Client: The target is dihydroneopterin aldolase from Sphingomonadales: MVPDRLKVRQSRILLDSLDVMTDIGFHEFEVGNPQRLLVTVEIWLEDVAPPADDDHGSAWNYDFLRSEVVRIAQERRYNLQETLVHAIFDRVAASRGVKALRVRSVKPDIYPDAAGVGVEIASYSGRSPE

The starting design is an 85-residue minibinder: GKKKKISDKELKKILIKILKKFDGKNGEKIAAEMLKSRIVRNVIVMIVKKKESDDSDSSSDSSEEEEAALKFLKFWANYWRKKLQ

Folding the sequences together gives this model.
Amino acid sequence: MVPDRLKVRQSRILLDSLDVMTDIGFHEFEVGNPQRLLVTVEIWLEDVAPPADDDHGSAWNYDFLRSEVVRIAQERRYNLQETLVHAIFDRVAASRGVKALRVRSVKPDIYPDAAGVGVEIASYSGRSPE
Amino acid sequence: GKKKKISDKELKKILIKILKKFDGKNGEKIAAEMLKSRIVRNVIVMIVKKKESDDSDSSSDSSEEEEAALKFLKFWANYWRKKLQ
């Protein structure tokens, strides 16, 4: 038996740095010129139990997550990363089974001396939800 | 009207000319590294497009946009100059 201190207490879906071409930014050289945007979504699940019998039908649908992020990022132009990140957050928050949510976007190509510049929002305070 | 595509060789020549305005060495190597960036390519295209459409009276916002674009390219050039030594 697994001792209580080692029992799984959190389960998380991670879409890590999805590369999406996005028409985003308020500088004139950005308008109408899509750039790479790296989108990360972390979803803490209400149900921490593993899917039964290795059955994909009982697992949280990360294909849906990916396609909704792409759709939202590409359905219109955005001036601000904040607007896009909040749109993704609201869409994912409407899904079932979401205990907590974090969404980040990063422009990796705008500054050569930084890995990127971006915005991150979360439904919780601190380093992780409780 | 559709946007004219500028070849990689032409983009490099244009960027090297711009880089000569900056105090830097290794202009060809710097240009090669900078042109790996889609944003840099888009900035150069924007500068070329503005000069072509700017045969008439330029507004002050057109001048500010070009100045911002050149400042952006200078920032990129300075980075690669240091990195390439």

Where do they meet?

Consultant: Mostly on target loops, at H27, N33, P34 and D109 to D113, along with the helical E28, F29 and E30 and the strand residue M21. The binder presents its third and fourth helices. All structures and shifts in binding here are computed, not measured. Each round alters the incumbent, the best binder so far.

Client: The first round changes K to A at position 3, R to K at 38 and Y to M at 79. Binder K3 has no steady contact, R38 rests on target M21, and Y79 on target P112 and D113. Should these go forward?

Consultant: No; they are predicted to undermine binding. No reliable pose emerges. Losing the ring against the target's proline may matter, but the changes cannot be separated.

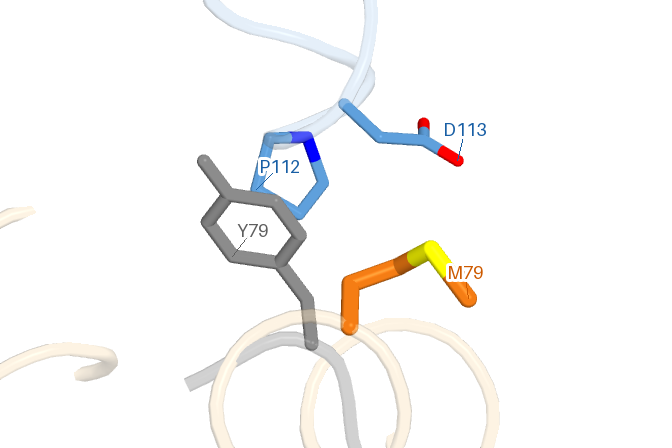
Y to M at position 79 near target P112 and D113, with the old side chain gray, the new one orange and target residues blue. Here and below, any dashes link polar atoms that lie close in one sampled model; the text follows the consensus of the predictions, so the two can differ.

Client: Is K to E at position 3, in that same free loop, a stronger or weaker binder?

Consultant: Neither; it is predicted to be on par with the incumbent, which stays. E3 also makes no lasting contact, probably why reversing the charge matters little.

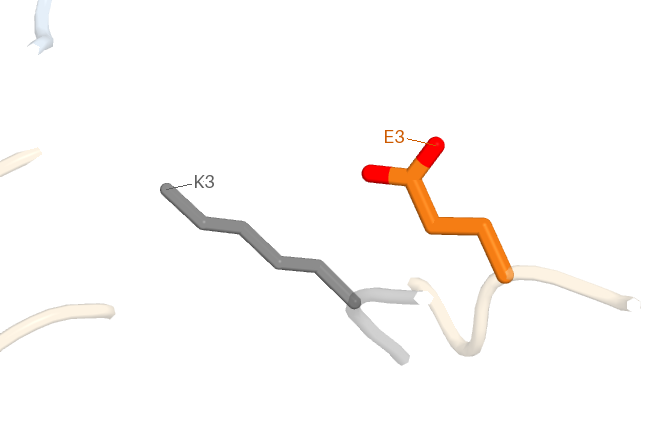
K to E at position 3, with the old binder overlaid on the new pose and no target residue near enough to draw.

Client: Next come K to E at position 50, which grazes target E28, and F to W at 75, which lies on target P112 and D113. Is complex formation favoured?

Consultant: Disfavoured in the prediction, with no dependable pose. Repulsion from target E28 or the larger ring could be responsible.

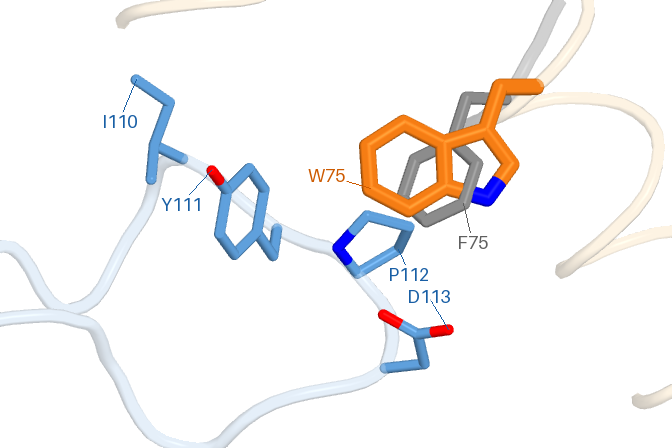
F to W at position 75, with target I110, Y111, P112 and D113.

Client: Characterise N to T at position 42, M to K at 46 and W to M at 76. Binder N42 touches target N33, and M46 covers target E28 and F29. W76 rests on target P112 and hydrogen-bonds to the backbone of target I110.

Consultant: Unfavourable: predicted binding suffers, and the pose is uncertain. Methionine cannot donate tryptophan's hydrogen bond, and lysine brings charge to a greasy contact, though no single change can be blamed.

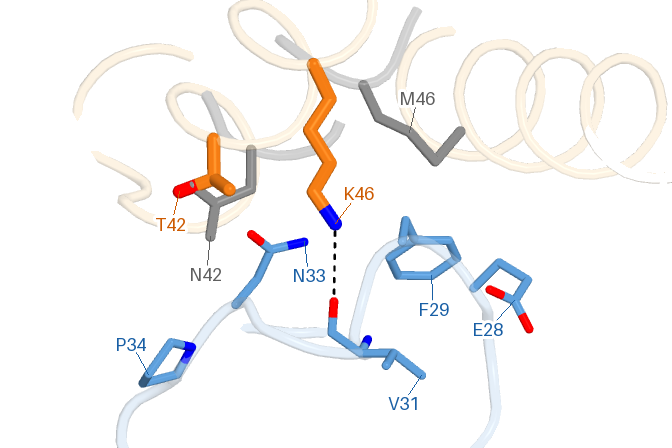
M to K at position 46 and N to T at 42, with target E28, F29, V31, N33 and P34.

Client: Take N to Q at position 42, beside target N33, with E to D at 65, which presses against the like charge of target E28. Tighter or looser?

Consultant: Neither; predicted affinity matches the incumbent, so the starting design remains. Both changes keep their chemistry and partners, including the apparently awkward pairing of acids.

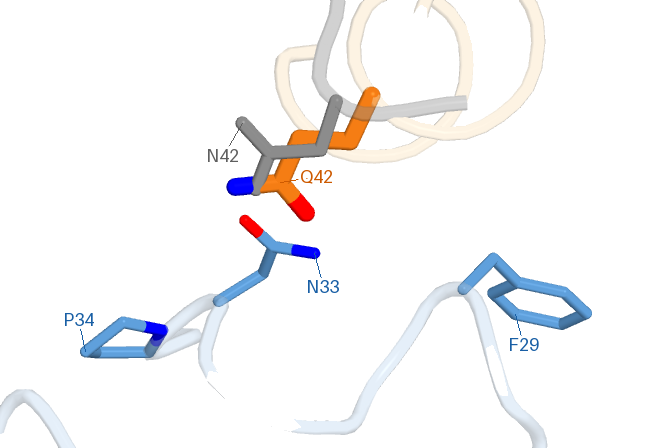
N to Q at position 42, with target F29, N33 and P34.

Client: In the third helix, I39 touches target F29, Q35, D109 and I110, while M46 covers target E28 and F29. How do I to F at position 39 and M to Y at 46 change affinity?

Consultant: They are predicted to raise it greatly, making this the incumbent. F39 keeps those partners except Q35. Y46 keeps both and adds a hydrogen bond to target E28, while binder E65 now hydrogen-bonds to target H27 and the E28 backbone. Aromatic rings around target F29 plausibly fit better, but the credit belongs to the pair.

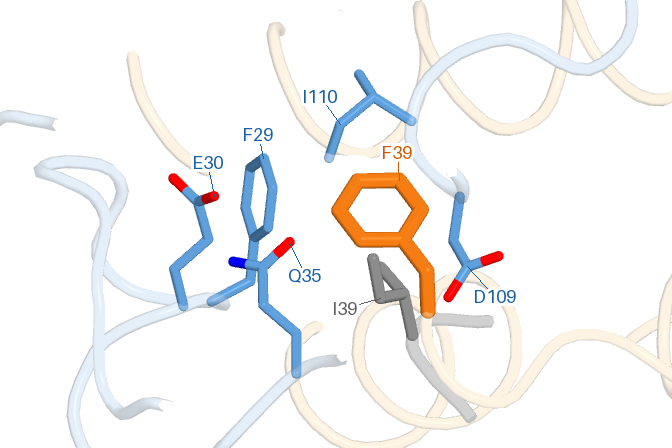
I to F at position 39, with target F29, E30, Q35, D109 and I110.

Client: Loop residue S37 only brushes target D109. Should S to N at position 37 go forward?

Consultant: Yes; it seems to boost predicted binding, and joins the incumbent. N37 lies against target D109 and hydrogen-bonds to its backbone, probably because the amide reaches further than serine's hydroxyl. Packing around binder F39 and F72 also shifts.

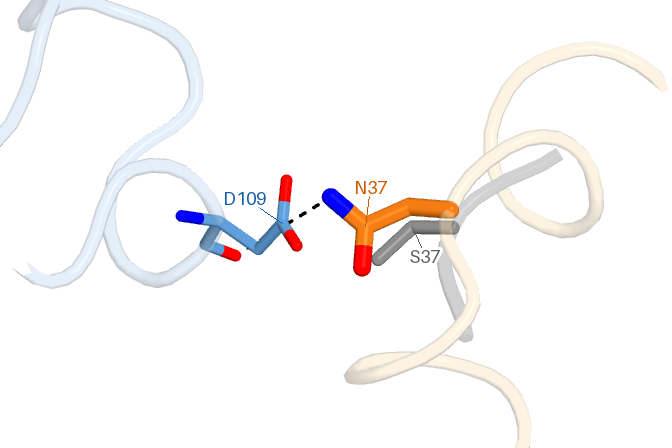
S to N at position 37, with target D109.

Client: Now N to I at position 42, A to I at 68 and Y to W at 79. The old residues respectively touch target N33, skim target H27 and F29, and lie on target P112 and D113. Stronger or weaker?

Consultant: About on par in the prediction, so none is kept. I68 sits more fully against target H27 and F29, and the others keep their partners. Extra contact brings no evident gain, though opposing effects could cancel.

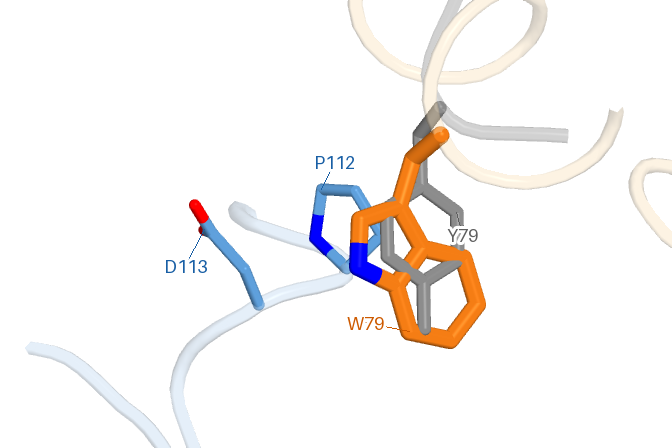
Y to W at position 79, with target P112 and D113.

Client: Does Y to W at position 79 alone, over target P112 and D113, favour complex formation?

Consultant: Predicted formation is unaffected, and tyrosine stays. Tryptophan covers the same residues, suggesting either flat ring serves.

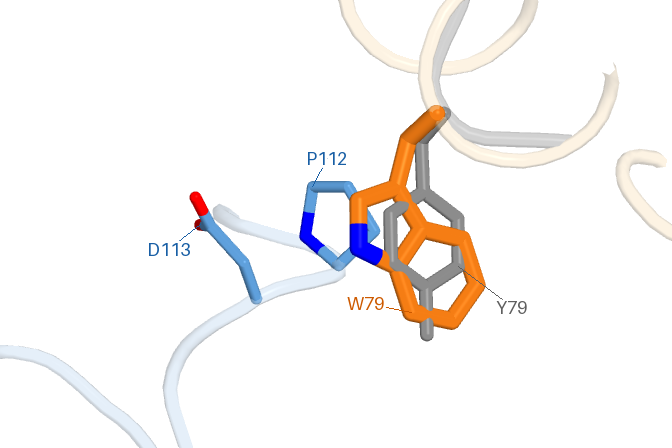
Y to W at position 79 as a single change, with target P112 and D113.

Client: Characterise F to Y at position 75, also over target P112 and D113.

Consultant: Neutral: predicted binding is unaltered, and the incumbent stands. Y75 adds contact with target Y111 and a hydrogen bond to target D113. That bond may merely replace one to water.

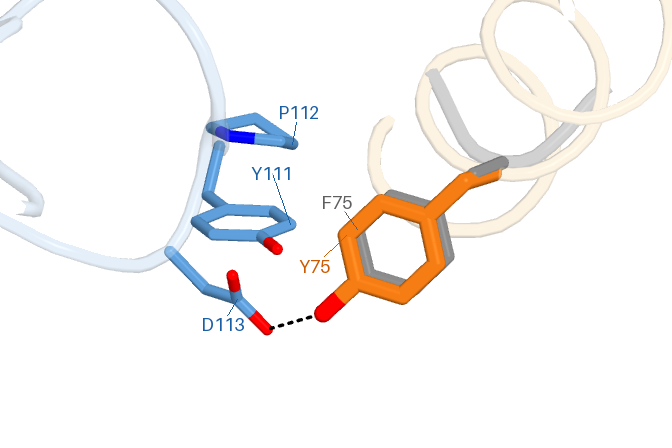
F to Y at position 75, with target Y111, P112 and D113.

Client: Binder Y46 covers target E28 and F29 and hydrogen-bonds to E28. Is Y to E at position 46 tighter or looser?

Consultant: Much looser, by prediction. E46 abandons both for target N33. Binder K50 loses a salt bridge to target E28, and binder E65 its bond to target H27. Losing the ring and facing another acid probably both hurt.

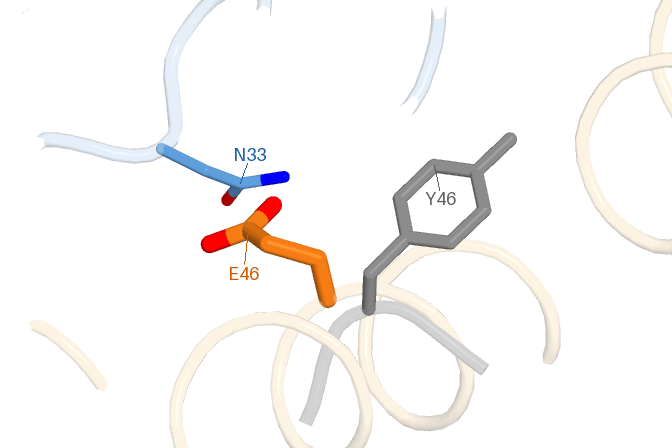
Y to E at position 46, with target N33 and the old binder overlaid on the new pose.

Client: How does N to E at position 37, which bonds to the backbone of target D109, change affinity?

Consultant: It probably lowers it, the prediction says. The bond disappears and E37 sits near the negative charge of target D109, so a donor appears to have been traded for repulsion.

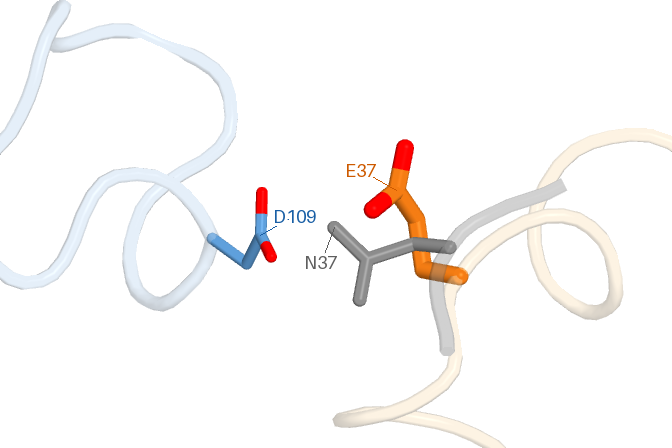
N to E at position 37, with target D109.

Client: Should Y to R at position 46, replacing the ring on target E28 and F29, go forward?

Consultant: No; it seems to undermine predicted binding severely. R46 bonds to the backbone of target V31 instead of pairing with target E28, and binder V43 leaves target F29. With both charges faring badly, the ring and its hydroxyl look more important than charge.

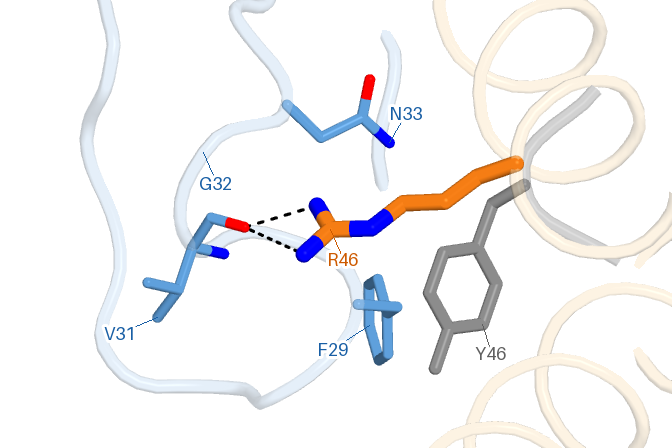
Y to R at position 46, with target F29, V31, G32 and N33 and the old binder overlaid on the new pose.

Client: Consider S to I at position 53, F to I at 75 and W to F at 80. Only F75 has steady contacts, with target P112 and D113. Stronger or weaker?

Consultant: Stronger in the prediction, and all three enter the incumbent. I75 lies on target Y111 and P112, while I53 and F80 make no steady contact. Binder R38 gains a bond to the backbone of target P34, and binder F72 regains target F29, although the K50 salt bridge goes. Isoleucine may let the helix settle better, but the other changes could act through the fold.

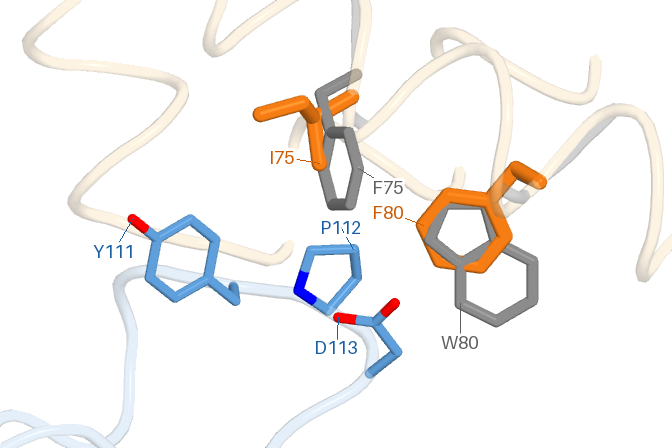
F to I at position 75 and W to F at 80, with target Y111, P112 and D113.

Client: Is complex formation favoured by Y to A at position 46, on target E28 and F29, with A to D at 68, which skims target H27 and F29?

Consultant: Strongly disfavoured, as modelled. A46 retains only target F29, D68 meets target H27, and binder E65 loses its hold on H27. This fits the earlier losses of tyrosine, though the added acid may contribute.

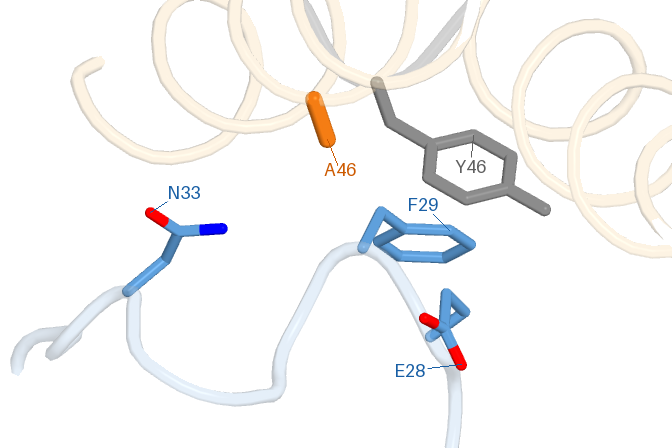
Y to A at position 46, with target E28, F29 and N33.

Client: Characterise N to V at position 42, against target N33.

Consultant: Unfavourable: predicted binding suffers, so asparagine stays. V42 still touches target N33, but binder N37 loses its backbone bond and binder F72 leaves target F29. The local contact does not explain this, and isoleucine here is tolerated alongside other changes.

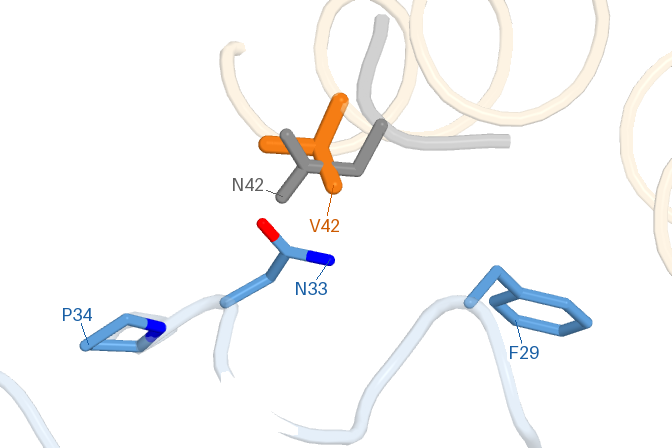
N to V at position 42, with target F29, N33 and P34.

Client: Which design comes out best?

Consultant: The incumbent from round fourteen, with a confident modelled interface and far better predicted binding than the start: GKKKKISDKELKKILIKILKKFDGKNGEKIAAEMLKNRFVRNVIVYIVKKKEIDDSDSSSDSSEEEEAALKFLKIWANYFRKKLQ

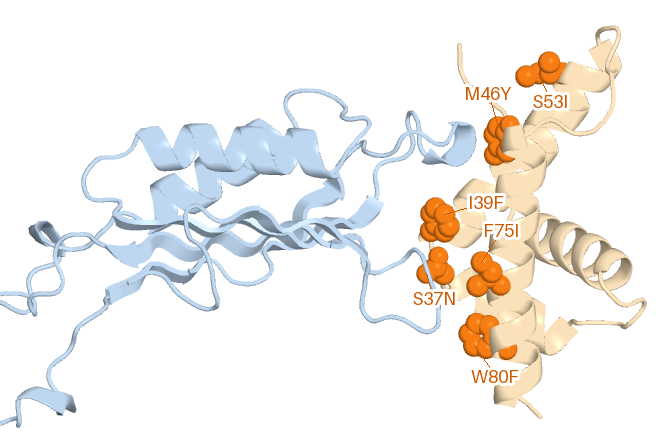
The final complex, with the target pale blue, the binder pale orange and side chains differing from the start as orange spheres.

Client: What does this target want from a binder?

Consultant: The predictions favour nonpolar packing around target F29, from binder F39, V43, Y46, A69 and F72, edged with hydrogen bonds. Tyrosine at 46 has the firmest support, covering target F29 while bonding to target E28. Position 37 favours a neutral amide reaching the backbone of target D109. Binder E65 and R38 add bonds to target H27 and the P34 backbone.

Along target I110 to D113, the favoured design has isoleucine at binder position 75, tryptophan at 76 donating a backbone hydrogen bond, and an aromatic ring at 79, though the roles of I75 and W76 are never isolated. The predictions argue against either charge at 46, an acid at 37 and valine at 42, and an added contact alone does not promise a gain.